The target is a bacterial type II toxin-antitoxin system RelE/ParE family toxin.

Target sequence: MDSLNSKQAQKVAWVLQLVEELEVVPTTYLKKLVSTDDIWEIRVQVSGSIFRLLGFFDHDNLVILNHGFQKKTQKTPPKEIKIAESRKKDYLQRKPL

Starting minibinder sequence: RKIKYIYIIILLFFDKKGGDFKMSKKQQDAYNEVYELALKNRKPSKEQMKIMLEIFFEALKKQ

Computed backbone of the complex, before any changes:
Amino acid sequence: MDSLNSKQAQKVAWVLQLVEELEVVPTTYLKKLVSTDDIWEIRVQVSGSIFRLLGFFDHDNLVILNHGFQKKTQKTPPKEIKIAESRKKDYLQRKPL
Amino acid sequence: RKIKYIYIIILLFFDKKGGDFKMSKKQQDAYNEVYELALKNRKPSKEQMKIMLEIFFEALKKQ
């Protein structure tokens, strides 16, 4: 279990580095969620499971606010999207002008 | 689109019952530093990002 979690962290780190370096990120890794307040999903496949991180773009910066975790369902739970939207709003209210 | 910086800012918001997740002092310090960097549009170090990912996965285990 502990080595599996370390491999998960390494894979997430690898995908984030890839997403940061590519000019055009394939939708296998990064996808905008329809019918949301511009929430984006980062997809990381590890050991047959898909982890999904939720975030948004502040200009060209990707801010990860919430943590995908769905292993076998295709849909991001509405609760997780709602949490991410709330965190985006709070984060933006704290940014200096 | 070219992404300039990535920030992992998680668990600031109390959405678990009981608030049982706790961070070590090192984790809490790194979290606060990365949050300040994000507010100032500055890049976190790779070491800071590793700590943020550790926090992320610790929180995930509690789900």

All structures and effects described here are computed predictions that no experiment has verified.

## Mutant 1

With R1Y, L12Y and L60Q, the minibinder is predicted to bind worse than the starting design, which is the first baseline. Originally, binder Arg1 rests on target Phe57, Leu12 grazes target Arg94, and Leu60 lies against target Phe51. Polar glutamine may suit that last aromatic neighbor poorly, but the mutant cannot be placed reliably, so its contacts are unknown.

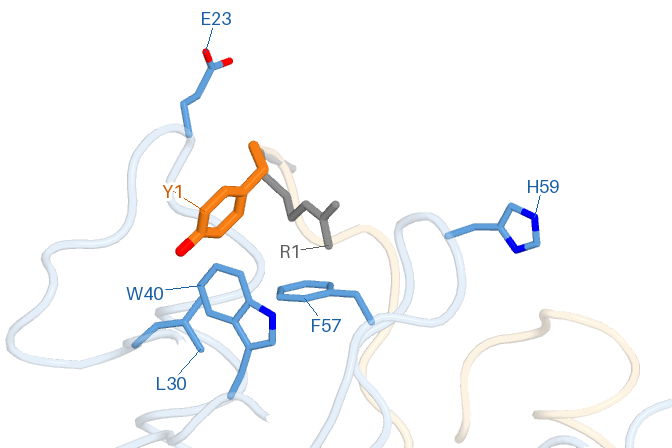
R1Y, with the old side chain gray, the new one orange, and target residues including Trp40 and Phe57 blue. Dashes in these pictures mark polar contacts in a single prediction; only those that persist from model to model count as bonds in the text.

## Mutant 2

R1M, K2H, K4N and L53V leave predicted affinity about the same. Binder Met1 reaches the target's hydrophobic Leu30 and Trp40 as well as its Phe57, Asn4 adds a hydrogen bond to target Asn61, and Val53 touches target Ala9, Val12 and Ala13. Binder His2 hydrogen-bonds to the target backbone at Leu22 instead of Glu20 and Glu21. The extra contacts bring no clear benefit, and the baseline stays.

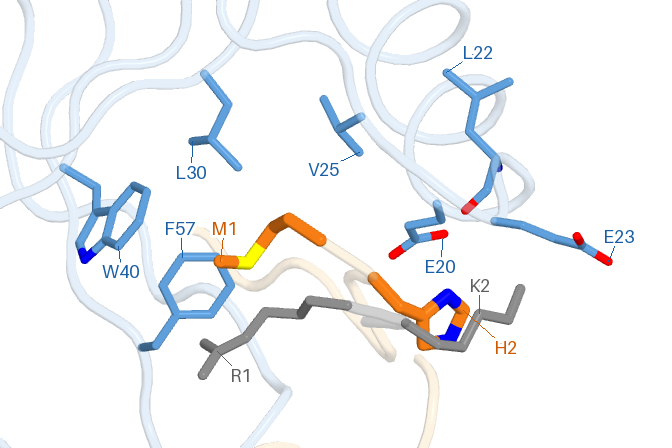
R1M and K2H, with target Leu22, Leu30, Trp40 and Phe57.

## Mutant 3

Together, Y5L, F13E, L53F and Q63Y are expected to reduce affinity. In the baseline, binder Tyr5 lies against target Asn61, and Phe13 against target Arg87 and Asp90. Both rings are removed, while a new one replaces the leucine facing target Ala13. Without a dependable model of this complex, the cause remains open.

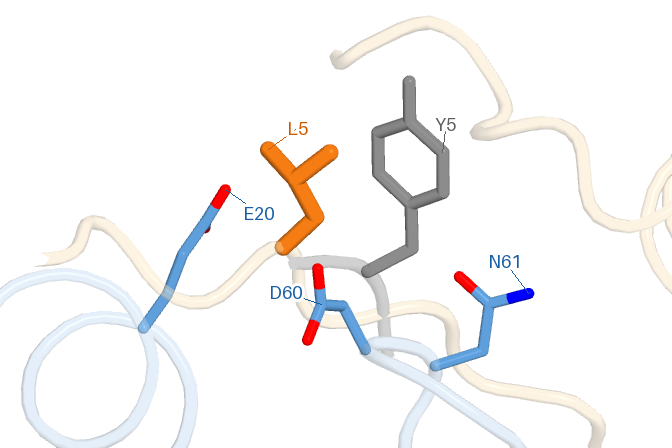
Y5L, with target Glu20, Asp60 and Asn61.

## Mutant 4

I6F, Y35R and K61N make a poorer predicted binder. Ile6, on the binder's strand, fits against target Leu16 and Glu20, whereas phenylalanine only skims the surface in a shifted pose. Binder Tyr35 leans on target Tyr91 and Arg94; arginine instead brings a positive charge near that target arginine. Looser packing and repulsion may outweigh the new hydrogen bond from binder Asn61 to target Asn5.

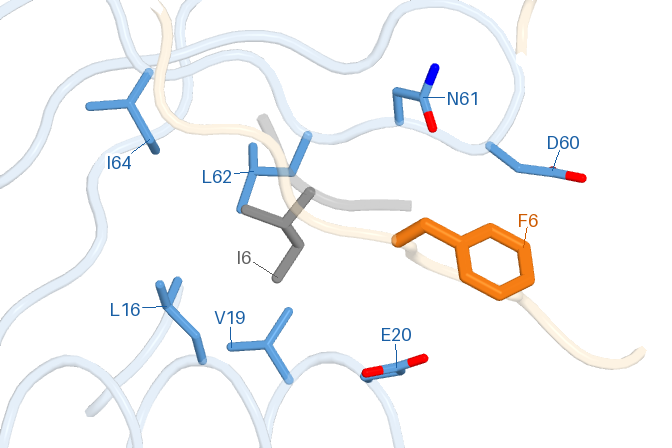
I6F, with target Leu16, Glu20 and Leu62.

## Mutant 5

Predicted affinity is far lower with N41F, F56I and L60I. Phenylalanine lacks the amide of binder Asn41, which hydrogen-bonds to target Asn61 and Lys95. The binder's third helix also loses the Phe56 ring that covers target Leu53 and His67. Either loss could matter, but no trustworthy pose emerges.

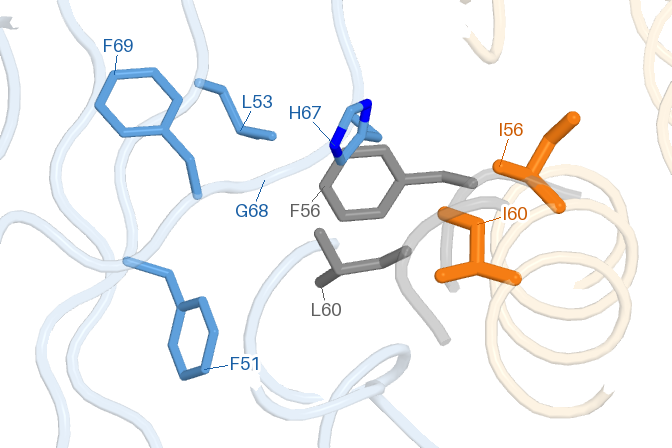
L60I and F56I, with target Phe51, Leu53 and His67.

## Mutant 6

N41Y, L53S and F56L are predicted to weaken binding. Binder Asn41 and Phe56 are again replaced, and a small polar serine takes over from the leucine on target Ala13. The third helix plausibly offers too little hydrophobic surface, although the mutant's placement is uncertain.

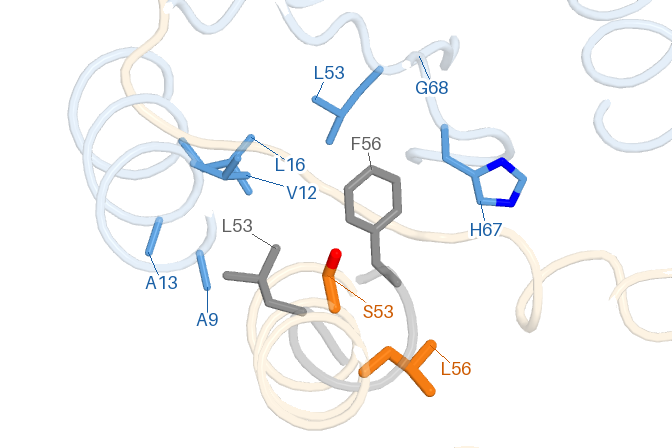
F56L and L53S laid onto the baseline pose, with target Ala13, Leu53 and His67.

## Mutant 7

The mutant carrying F13E, A38V and F56D is predicted to bind worse, and has no convincing pose. Aspartate at binder position 56 would put a charge beside target Leu53, where shedding water is probably costly. Valine also adds bulk where binder Ala38 sits against target Tyr91.

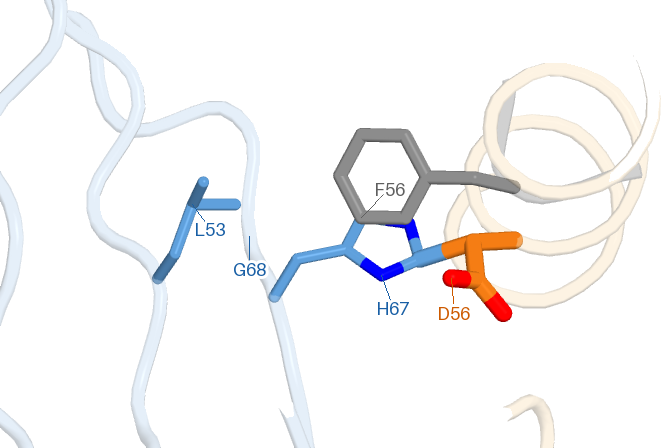
F56D, with target Leu53, His67 and Gly68.

## Mutant 8

F13A, L39V, F57G and L60S lower predicted affinity. All four side chains shrink. Binder position 13 lets go of target Arg87 and Asp90, and position 39 trades target Tyr91, Arg94 and Lys95 for Pro96. Glycine abandons binder Phe57's contacts with target Gln8, Ala9 and Val12, while Ser60 meets target His67 instead of Phe51. The combined loss of packing is a likely explanation.

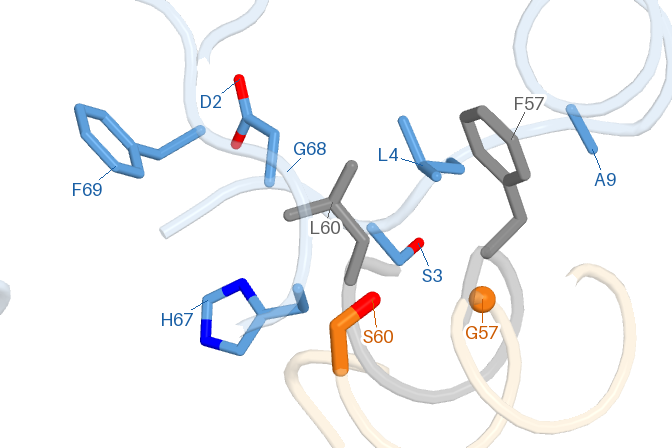
L60S and F57G, with target Leu4, Ala9 and His67.

## Mutant 9

Y5F, Y7S, F13M and L39F are expected to leave affinity essentially unchanged, and are not kept. Binder Ser7 loses tyrosine's packing against target Asn61 and Val63, while Met13 still touches target Arg87 and Phe39 adds target Pro96. Binder positions 5 and 7 retain their backbone pairing with the target strand. Such bonds need no particular side chain, which may explain the tolerance here.

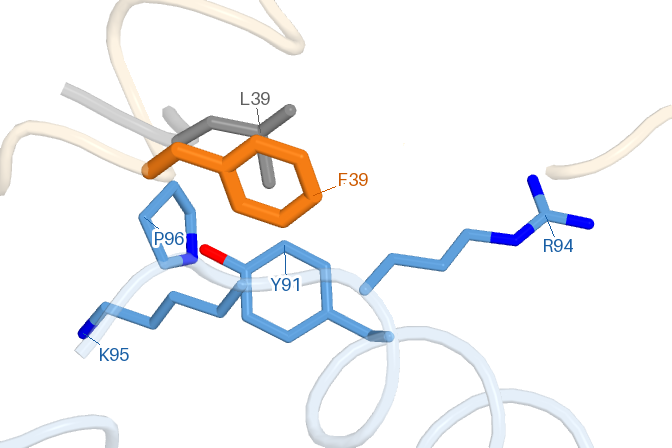
L39F, with target Tyr91, Arg94, Lys95 and Pro96.

## Mutant 10

Combining Y5L, Y7Q, A38G and K43L gives a poorer predicted binder. Both tyrosines facing target Asn61 disappear, and glycine may loosen the binder helix beside target Tyr91. The previous mutant tolerates losing binder Tyr7, so that loss alone is a weak explanation, and no reliable pose is available to suggest another.

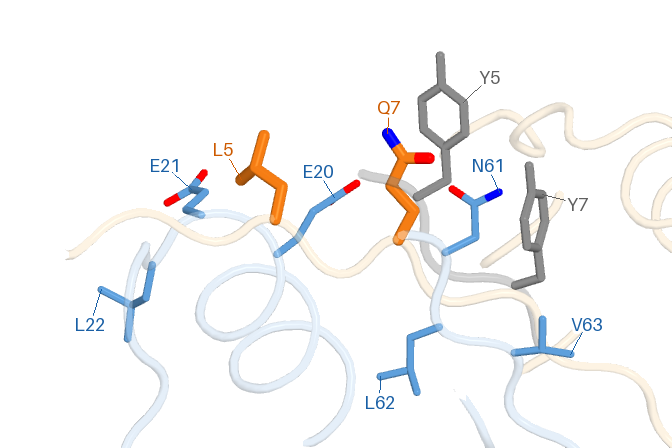
Y7Q and Y5L laid onto the baseline pose, with target Asn61, Leu62 and Val63.

## Mutant 11

I6V, D15S, N41D and K46L are expected to reduce affinity. Serine cannot keep binder Asp15's salt bridge to target Arg87, and valine offers target Leu16 less surface than binder Ile6 does. These are only possible causes, since the bound arrangement is unresolved. The starting design remains the baseline.

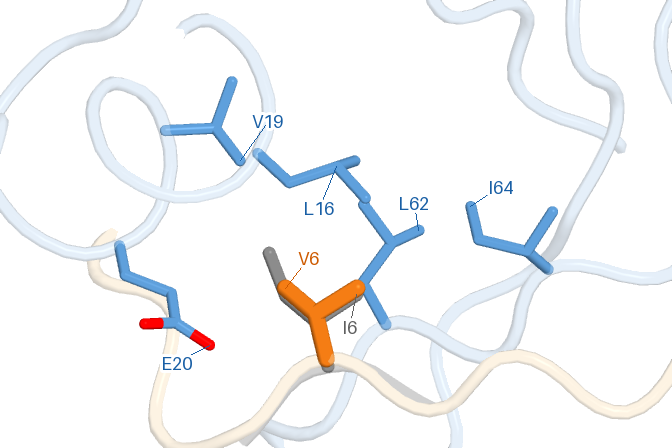
I6V, with target Leu16, Val19 and Glu20.

## Mutant 12

Predicted affinity holds roughly steady with I9L, L39F, K46M and F57Y, so the baseline stands. Binder Leu9 preserves isoleucine's contacts, Phe39 again reaches target Pro96, and Met46 finds no lasting partner. Binder Tyr57 hydrogen-bonds to the backbone of target Ala9 but leaves target Gln8 and Val12, perhaps an even trade.

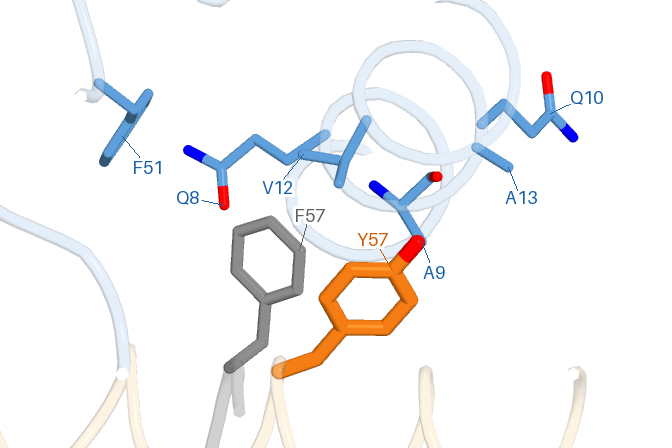
F57Y, with target Gln8, Ala9 and Val12.

## Mutant 13

Y5F, I9D, F14Y and L60V are expected to enhance affinity. Binder Asp9 keeps the backbone bond to target Ile64 and the contact with target Tyr91, and adds a salt bridge to target Arg94, which may outweigh repulsion from nearby target Asp90. The pose shifts: binder Phe5 and Tyr7 reach target Leu97, Tyr35 bonds to the backbone of target Pro96, and position 60 moves from target Phe51 to His67. Binder Tyr14 has no consistent contact. No edit can be credited alone, and all four enter the new baseline.

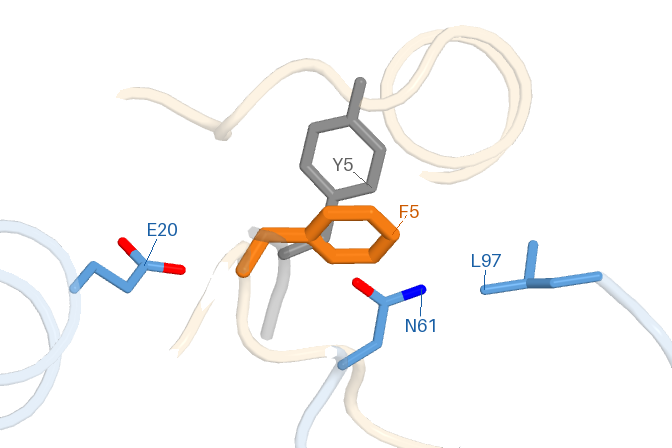
Y5F, with target Glu20, Asn61 and Leu97.

## Mutant 14

Against this baseline, F5L, I8F and D9I are predicted to weaken binding greatly. Restoring binder Ile9 removes the salt bridge to target Arg94, and Leu5 no longer reaches target Leu97. Binder Phe8 adds target Leu16 and Leu53 as neighbors, but the pose moves and binder Tyr7 also loses target Leu97. The new hydrophobic contacts apparently cannot compensate.

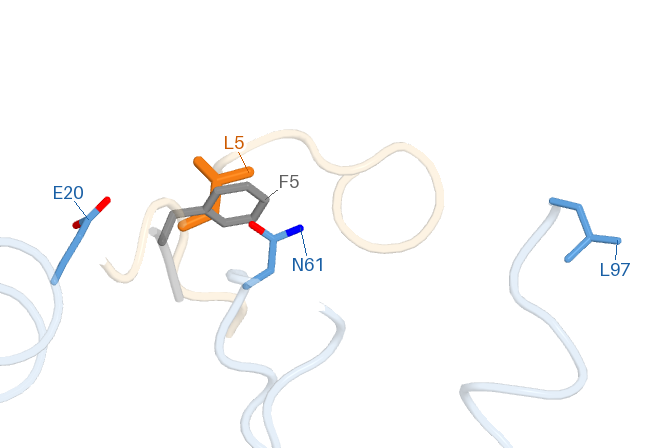
F5L, with target Glu20, Asn61 and Leu97.

## Mutant 15

Y7W, Y35W, F56M and K61Y yield a much poorer predicted binder, with no credible pose. In the baseline, binder Tyr7 and Tyr35 both touch target Leu97, so two tryptophans might crowd that spot. Flexible methionine also replaces the binder's Phe56 ring along target Ile64 to His67.

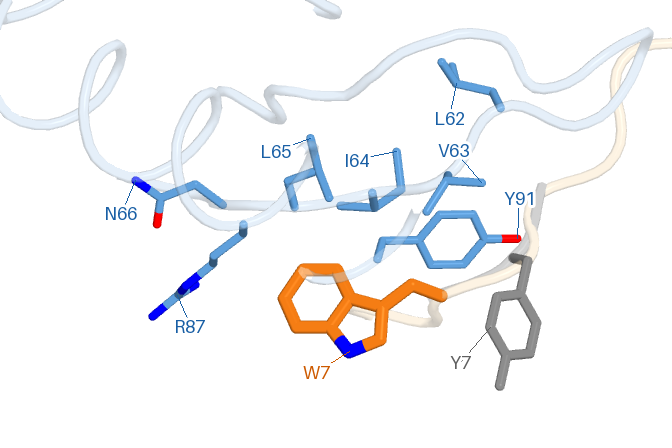
Y7W, with target Leu62, Ile64 and Tyr91.

## Mutant 16

With D9I, L53I and F56L, predicted affinity is lower. The salt bridge to target Arg94 again disappears and the pose shifts. Binder Leu56 touches target Leu53 and His67 but gives up target Ile64 to Asn66. Binder Ile53 keeps leucine's partners and adds target Ala9, so the other two edits seem likelier causes.

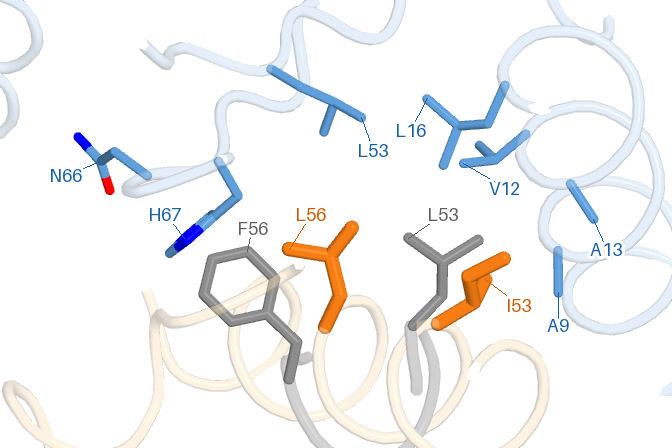
L53I and F56L, with target Ala9, Leu16, Leu53 and His67.

## Mutant 17

A design with I3F, D9Q, Y35A and L53I is predicted to bind far worse. Neutral glutamine cannot form a salt bridge with target Arg94, alanine removes the ring lying on target Pro96 and Leu97, and binder Phe3 adds bulk near target Phe57 and Leu62. The complex is too uncertain to show which matters.

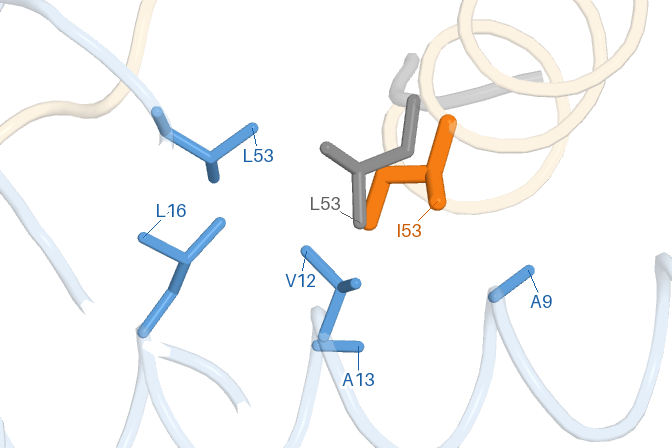
L53I, with target Ala9, Val12, Ala13 and Leu16.

## Mutant 18

L11Y, L53I and V60I are predicted to strengthen binding. Binder Tyr11 settles against target Arg94, which leucine only brushes. Binder Ile53 adds target Ala9 to the patch of Val12, Ala13 and Leu16, and Ile60 extends from target His67 to Gly68. These modest extensions plausibly improve the fit, and all three join the baseline. Both isoleucines also appear in poorer predicted binders, so a combination's outcome is no verdict on each edit.

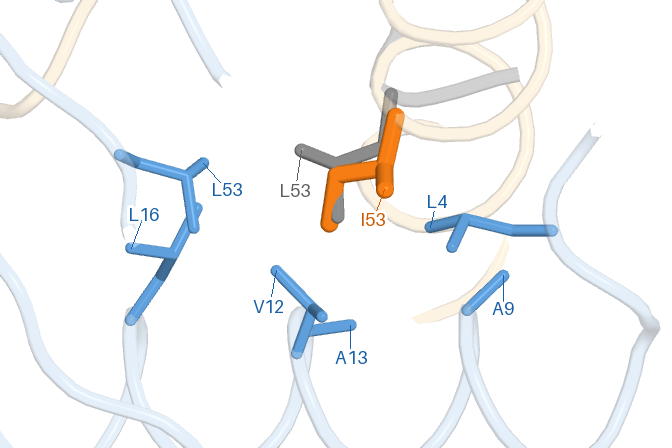
L53I, with target Leu4, Ala9, Val12, Ala13 and Leu16.

## Mutant 19

L39I, K46H, I53W and F56N are expected to reduce affinity sharply, and are dropped. Binder Ile39 loses target Leu97, while bulky Trp53 leaves target Ala13 and reaches target Leu53 and Ile64 as the pose shifts. Binder Asn56 hydrogen-bonds to the backbone of target His67 but surrenders target Leu53 and Asn66. That bond, and another from binder His46 to target Gln17, seemingly cannot repay the disturbed packing.

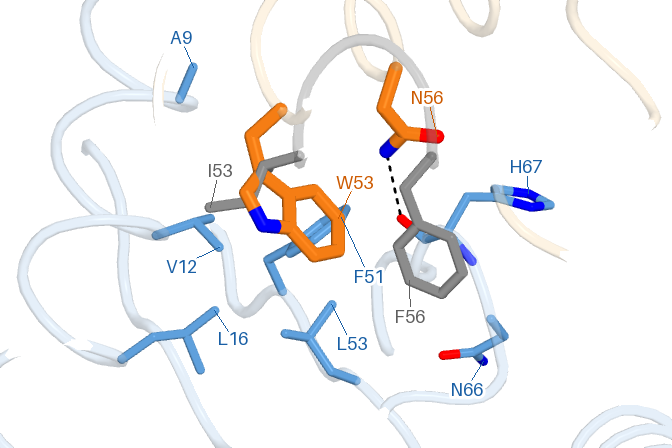
I53W and F56N, with target Leu16, Leu53, Asn66 and His67.

## What the predictions favor

The best design is mutant 18, a far better predicted binder than the start, carrying Y5F, I9D, L11Y, F14Y, L53I and L60I.

Final sequence: RKIKFIYIDIYLFYDKKGGDFKMSKKQQDAYNEVYELALKNRKPSKEQMKIMIEIFFEAIKKQ

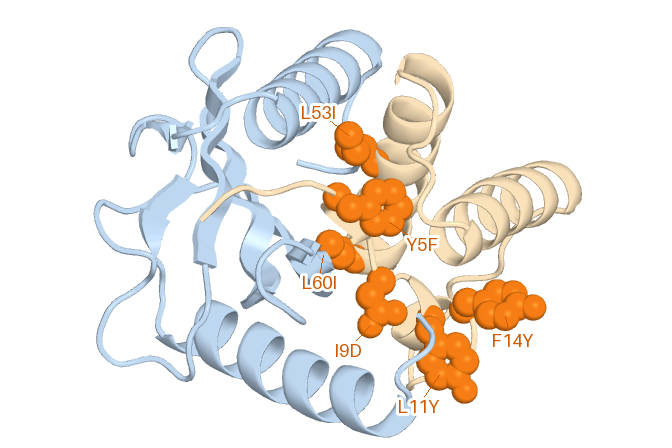
The final complex, with the target pale blue, the binder pale orange, and side chains that differ from the start as orange spheres.

The predictions favor a binder strand that pairs backbone to backbone with the target. In the confidently modelled final complex, binder positions 4, 5, 7 and 9 bond to target Asn61, Val63 and Leu65, one residue along from their starting partners. Binder Ile6 supplies aliphatic packing against target Leu16 and Val19.

Near the target's C-terminus, the favored combination sets binder Asp9 and Tyr11 against target Arg94, with binder Tyr7, Tyr35 and Leu39 around target Leu97. On the binder's third helix, it places a medium aliphatic side chain at position 53 against the target helix, phenylalanines at 56 and 57 over target Leu53, and isoleucine at 60 beside target His67.

The predictions discourage replacing binder Phe56, removing the charge at position 9, or putting an aromatic ring at 53. Every mutant that does so is a poorer predicted binder, although each also carries other edits.